The binder covered a mostly helical surface of the target, a DUF4406 domain-containing protein from Gammaproteobacteria, where phenylalanines and a proline lie among charged side chains. All structures described here, and all gains, losses and ties, were computed rather than measured.

Target sequence: MASFTIYGRHDKARGGNQNDRGGIGLKKIYIAGPMTGLPEFNKPQFFKAEFKLKCENYTVLNPAILPDGLEHHEYMEICLPMVRVSDAVYMLKGWERSRGANMEHDYAMDIGLEVIYEC

Starting binder: NELELLEKNLKSPDSELVSSAAYYAADVKSIESYRVFFKALVKNPDSEDLEFWLYYMIKKDAREYAEKLAEIRAEVGEEKYEKYLEVIKLAQ

Modelled complex:
Amino acid sequence: MASFTIYGRHDKARGGNQNDRGGIGLKKIYIAGPMTGLPEFNKPQFFKAEFKLKCENYTVLNPAILPDGLEHHEYMEICLPMVRVSDAVYMLKGWERSRGANMEHDYAMDIGLEVIYEC
Amino acid sequence: NELELLEKNLKSPDSELVSSAAYYAADVKSIESYRVFFKALVKNPDSEDLEFWLYYMIKKDAREYAEKLAEIRAEVGEEKYEKYLEVIKLAQ
């Protein structure tokens, strides 16, 4: 699968007709993925996902807005609450090799969030 | 010389070179680098990669780059300009 096509179309967000509450209250989605190594190159992948998800009418919570230079535990102290308030998490390619993304994935599973994987 | 290389890379069919060049242009925030980027938009108005990079540039400095986008309105035409305005709205 070479493109983002799974469940990513604008009209097929999980939850179906929940938008019938007056057509407002967009689903919140947190972007998780690898951020170590060359952060500048990895931030574009987070913002690329953000752009696509906004086009699909999500409210996006994106950890890439945080400044570089945080320690891992500081990053997790900020980002796990961001996961908790979300309706879904979007897992970027390569997340399986990222310690932080695995923690966010496990937390999302533990609290019953929808989990969507980048193709 | 750097500007010439930047312009060449933004027109490349290699998406990695486009991404690196666009990231550099967005990070440098110079009048010359933004002009090279906007030349690429004029030449490739339907490029999804360049639309994303417009979003990214606006995200980092919305006011400055949004104002300068108007400079290419006549060259890209009203339909494409309105599309770019929607990208600016999404970057907010």

Binder helix 4 made most of the initial contacts, with F52, W53, Y55, Y56 and K59 facing the target between P44 and K54. Binder Y23, in helix 2, met target E40 and P44, while binder V87 and L90, in helix 6, reached target F51 and K54, respectively. Each step was compared with the current lead, the best design up to that point.

## Step 1: F52S and K59N

F52S with K59N was computed to be strongly unfavorable, and the starting design remained the lead. Binder F52 had packed against target F47, K48 and F51, while binder K59 had lain against F47 and formed a salt bridge with E50. The variant could not be placed reliably. Losing an aromatic ring, a positive charge or both may have undermined the interface.

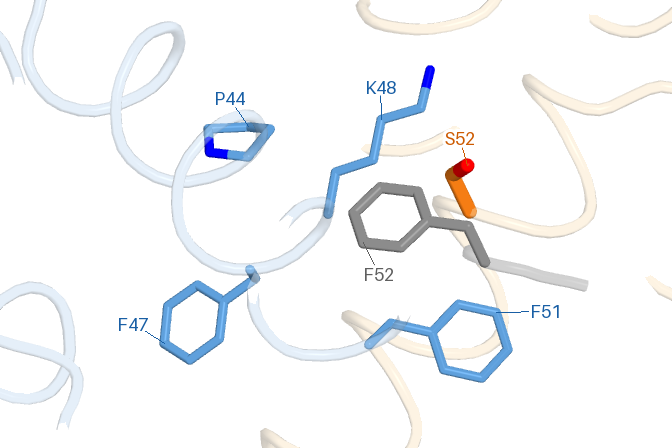
F52S near target P44, F47, K48 and F51, with the variant laid onto the earlier pose (old side chain gray, new orange, target residues blue). Here and below, any dashes link polar atoms that lie close in one sampled model; the text goes by what most predictions agree on, which may be fewer bonds.

## Step 2: E64I and K83I

E64I and K83I came out ahead in the prediction and were carried forward. Position 64, in helix 5, had no stable target contact before or after. In helix 6, I83 packed against target T5, where the lysine had made no lasting contact. The pose shifted, and binder K80 gained a hydrogen bond to the backbone of target F4. These contacts plausibly helped, although neither mutation was tested alone.

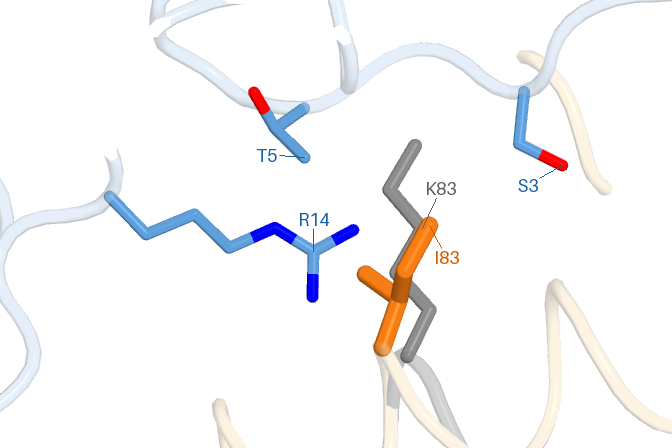
K83I near target S3, T5 and R14, with the old binder laid onto the new pose.

## Step 3: W53Y and L90F

The combination of W53Y and L90F fell far behind in the prediction and was dropped. Binder W53 had covered target P44, and binder L90 had packed against target F51 while hydrogen bonding to K54 through the backbone. No dependable pose emerged. Both replacements were aromatic, but tyrosine may have covered the proline less well, or phenylalanine may have fitted poorly in the leucine's place.

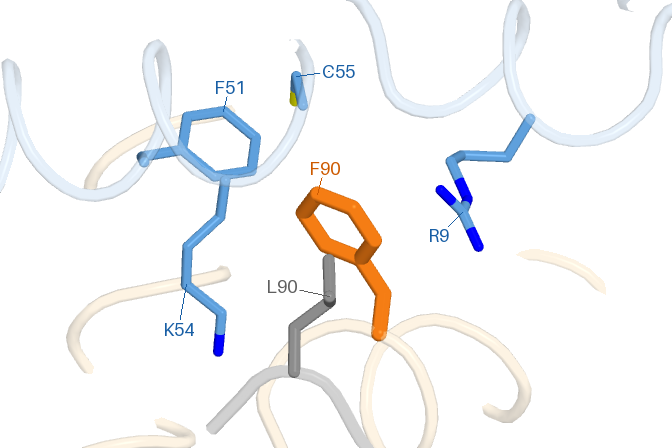
L90F with target R9, F51, K54 and C55.

## Step 4: E51I and K59R

E51I with K59R was computed to be favorable and became the current lead. Binder E51 had only grazed target F4, T5 and I6, whereas I51 packed against target F51, a suitable partner for a nonpolar side chain. Binder R59 kept the lysine's packing on target F47, its salt bridge with E50 and its proximity to the like-charged K54.

The pose shifted, costing the salt bridge between binder D49 and target K48, the packing of binder Y55 on target E50 and the hydrogen bond from binder K80. The new hydrophobic contact may have outweighed these losses, though arginine could also have contributed.

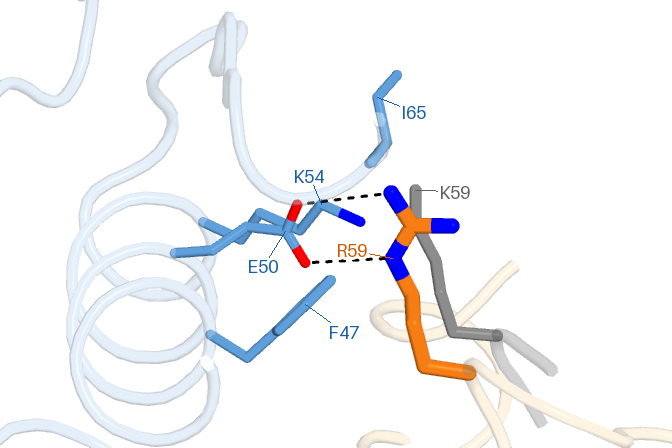
K59R with target F47, E50, K54 and I65.

## Step 5: I51V and Y56L

I51V and Y56L came out behind in the prediction and were not kept. The smaller side chains retained their partners, target F51 and F47 respectively, but the binder moved. Its Y23 exchanged target E40 for K43 and F47, and its S15 gained a hydrogen bond to target K48. Meanwhile, binder W53 lost target P44 and binder L90 lost target F51. Reduced bulk in helix 4 may have disturbed packing elsewhere.

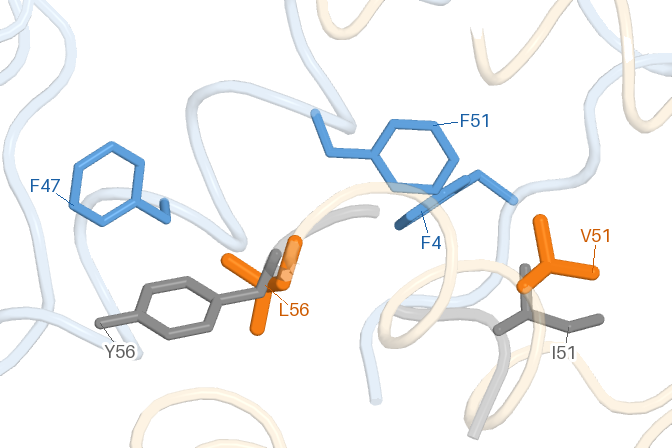
I51V and Y56L with target F4, F47 and F51.

## Step 6: R59K and L90K

R59K paired with L90K was computed to be highly unfavorable, leaving the lead unchanged. Binder K59 made the same contacts as the arginine. In a shifted pose, binder K90 kept the backbone hydrogen bond to target K54 but packed against I6 instead of F51 and K54. Trading leucine for a positive charge near a target lysine was a plausible cause, although the reversion at position 59 could not be excluded.

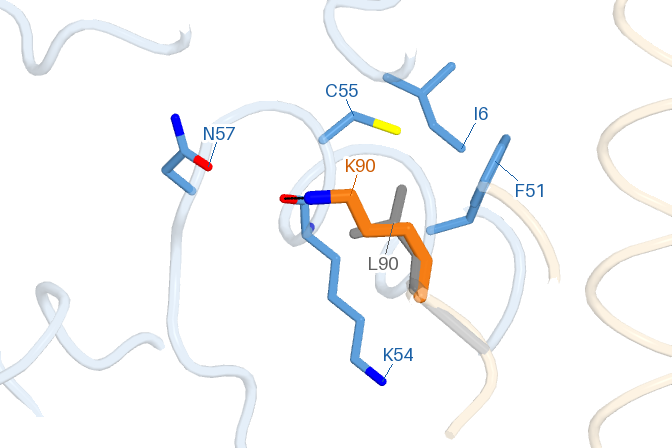
L90K with target I6, F51, K54, C55 and N57.

## Step 7: V87D and L90Q

V87D and L90Q finished well behind in the prediction and were discarded. Both helix 6 residues had packed against target F51, with L90 also contacting K54, and the variant had no reliable placement. A carboxylate and an amide were probably poor substitutes for hydrocarbon beside the aromatic ring.

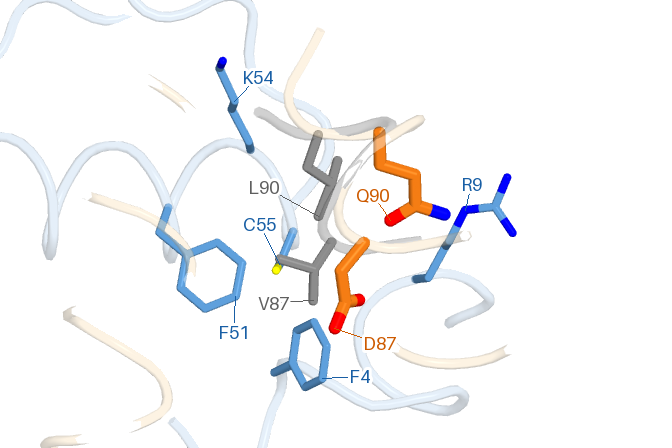
L90Q and V87D near target F4, R9, F51, K54 and C55, with the variant laid onto the earlier pose.

## Step 8: Y55H and V87A

For Y55H with V87A, the computed effect was large and unfavorable, so the lead stood. Binder Y55 had hydrogen bonded to target E50 and K54 and packed against F51 and K54, while binder V87 had also met F51. The resulting pose was too uncertain to interpret. Both mutations shortened side chains around target F51, and histidine may have lacked the reach for the tyrosine's hydrogen bonds.

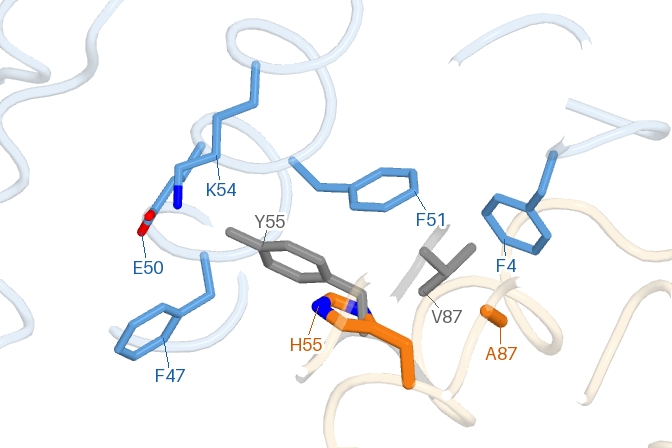
Y55H and V87A with target F4, F47, E50, F51 and K54.

## Step 9: I83D and E86Y

I83D and E86Y came out about level in the prediction and were not adopted. Neither position held a consistent target contact in the current lead. After a shift in pose, binder D83 packed against target I6 and formed a salt bridge with R9, and binder Y86 lay against target G8 and R9. Binder E82 also paired with R9, and binder E48 reached target F4. These additional contacts brought no clear predicted benefit.

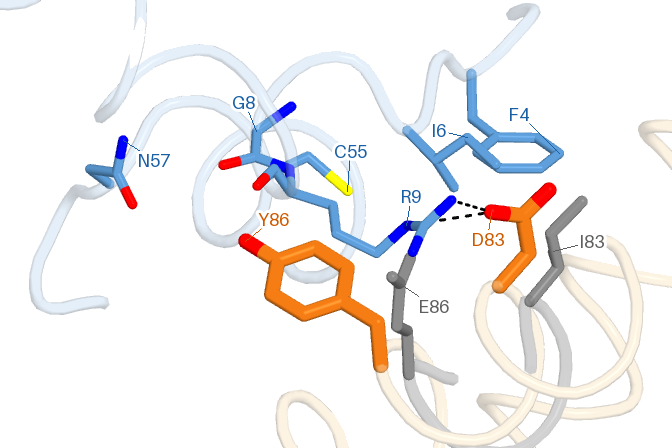
E86Y and I83D with target F4, I6, G8, R9, C55 and N57.

## Step 10: S30T and K60Q

The prediction put S30T with K60Q ahead, and this variant became the current lead. Binder position 30, in a loop, made no persistent target contact in either form. In helix 4, K60 had packed against target F47, whereas Q60 only brushed K43 and F47. The contacts did not explain the gain, though removing a positive charge near target K43 might have helped.

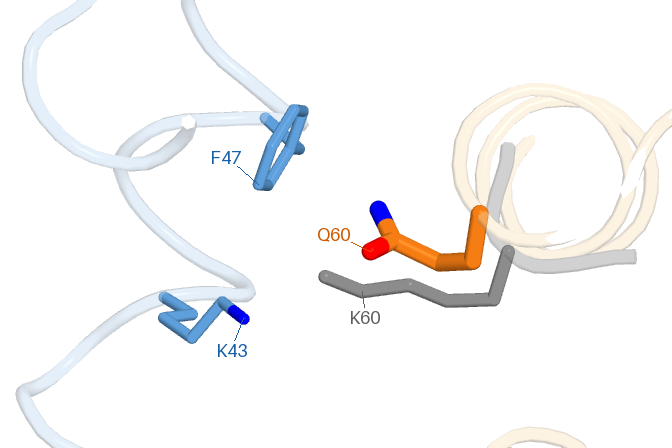
K60Q with target K43 and F47.

## Step 11: Y55F and V87L

Y55F and V87L were computed to be very unfavorable and were set aside. Binder F55 packed against target E50 and F51 but lost the tyrosine's hydrogen bond to E50 and its packing on K54. Binder L87 packed against target I6 and F51, where valine had by then made only marginal contact with F51. The result suggested a role for the tyrosine hydroxyl, although the larger leucine could also have been responsible.

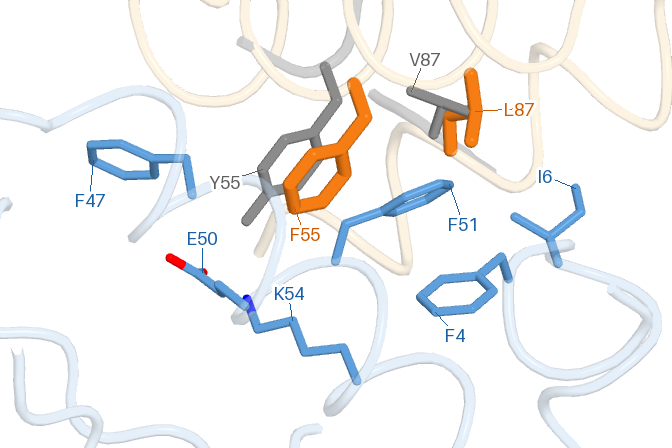
Y55F and V87L with target F4, I6, F47, E50, F51 and K54.

## Step 12: E2S and D27K

E2S with D27K was computed to be roughly neutral, and the lead was retained. Position 2, in helix 1, remained without a stable target contact. In helix 2, K27 gained packing and a salt bridge with target E40, which the aspartate had not engaged, and binder E48 met target M1. An ion pair at the rim may have added little because water competes for exposed charges.

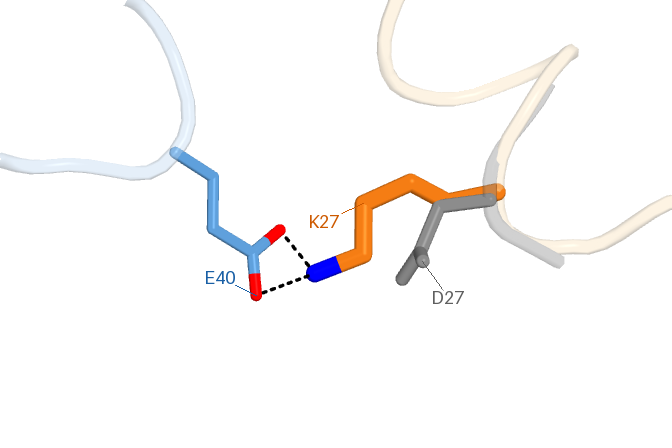
D27K with target E40.

## Step 13: N9Y and Y23L

N9Y and Y23L left the prediction essentially unchanged and were not carried forward. Neither residue at binder position 9, in helix 1, engaged the target steadily. Binder L23 kept the tyrosine's packing on target P44 but lost E40, suggesting that the contact with this loop glutamate was dispensable.

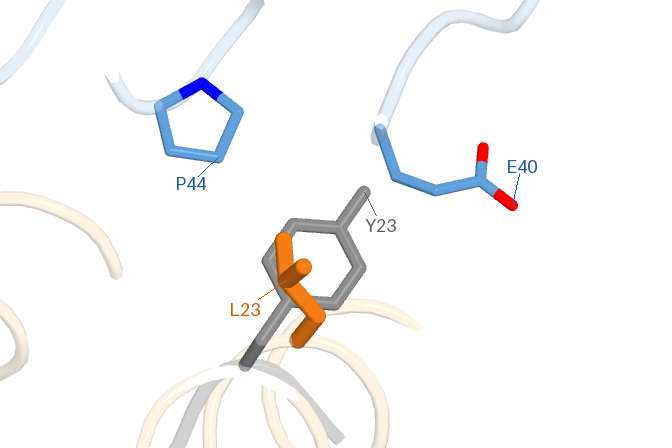
Y23L with target E40 and P44.

## Step 14: F52L and Q60H

With F52L and Q60H, the design came out far behind in the prediction and was not retained. Binder L52 still packed against target K48 and F51 but no longer reached F47. Binder H60 packed against F47, which the glutamine had merely skimmed. Leucine apparently could not span both target phenylalanines as the aromatic ring had, though histidine may have carried its own cost.

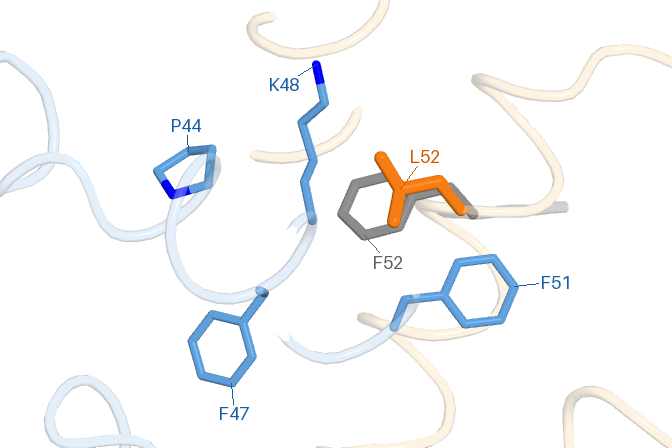
F52L with target P44, F47, K48 and F51.

## Step 15: W53R and R59K

W53R and R59K were computed to be markedly unfavorable, and the lead held. Binder R53 made no lasting target contact, giving up the tryptophan's packing on P44. Binder K59 again matched the arginine's contacts, and binder L90 gained target I6. Loss of the broad ring against the proline was a likely explanation, but R59K had also been part of the large setback in step 6.

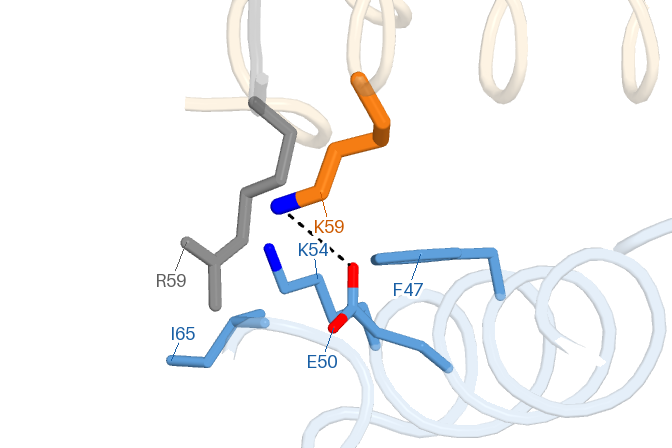
R59K with target F47, E50, K54 and I65.

## Step 16: Y23L and I51L

Y23L with I51L roughly tied with the current lead in the prediction and did not replace it. Binder L23 again kept target P44 and lost E40. Binder L51 only lightly touched target T5 and F51, in place of isoleucine's packing on F51, while binder F52 gained target P44. Both positions appeared to tolerate leucine.

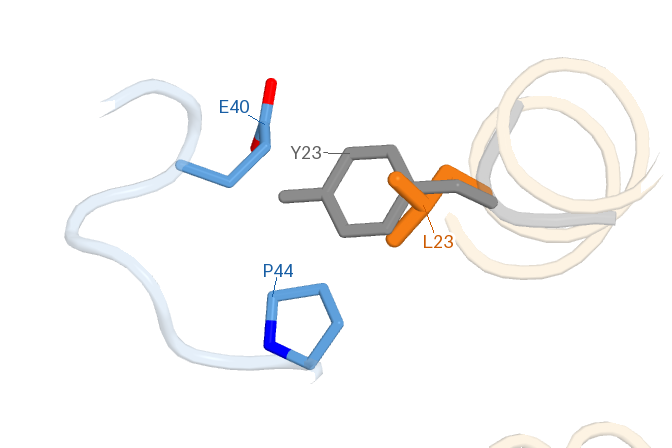
Y23L with target E40 and P44.

## Step 17: E48F and I83Y

E48F and I83Y came out behind by a wide margin in the prediction and were not kept. In helix 4, F48 packed against target F4, K48 and F51, where the glutamate had lacked a stable contact. Binder I83, which packed against target F4 in this lead, gave way to a tyrosine against I6, and binder L90 also gained I6. The added contacts did not account for the loss, though the bulky rings may have crowded this edge.

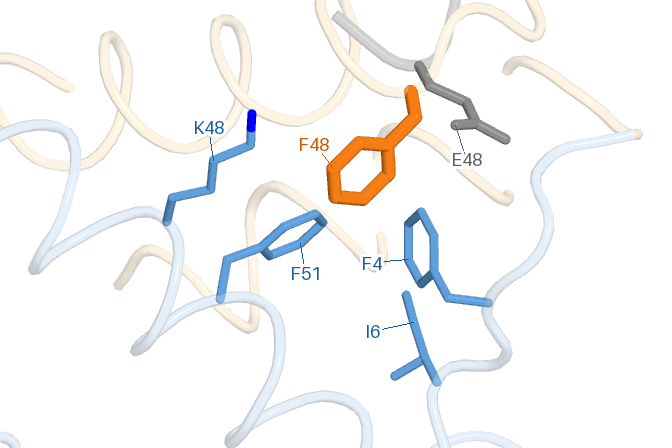
E48F with target F4, I6, K48 and F51.

## Final design and target preferences

The best design overall was that of step 10, carrying S30T, E51I, K59R, K60Q, E64I and K83I. It came out far ahead of the start in the prediction, with a confidently modelled interface.

Final binder: NELELLEKNLKSPDSELVSSAAYYAADVKTIESYRVFFKALVKNPDSEDLIFWLYYMIRQDARIYAEKLAEIRAEVGEEKYEIYLEVIKLAQ

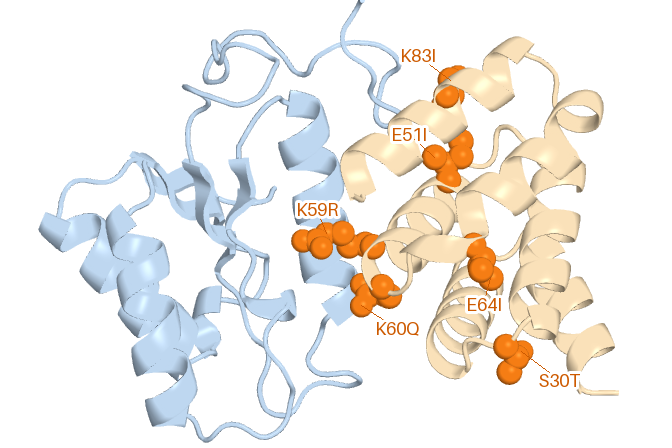
The whole final complex, with the target pale blue, the binder pale orange and side chains that differ from the start as orange spheres.

Because mutations came in pairs, preferences at individual positions remained inferences. The predictions favored nonpolar coverage of target P44, F47 and F51, mainly from binder helix 4. This meant phenylalanine at binder position 52 spanning F47 and F51, tryptophan at 53 against P44, tyrosine at 56 against F47, and isoleucine or leucine at 51 near F51. Target E50 was best served by a tyrosine hydroxyl from position 55 and a positive charge from 59, with arginine in the best design. In helix 6, the predictions favored valine at 87 and leucine at 90, beside target F51 and K54.

Binder position 23 accepted tyrosine or leucine, and 83 accepted isoleucine or, alongside E86Y, aspartate. Extra salt bridges to target E40 or R9 brought no clear predicted gain. The predictions argued against shrinking the central aromatic residues, placing charged or polar side chains at 87 and 90, and introducing large rings at 48 and 83 together.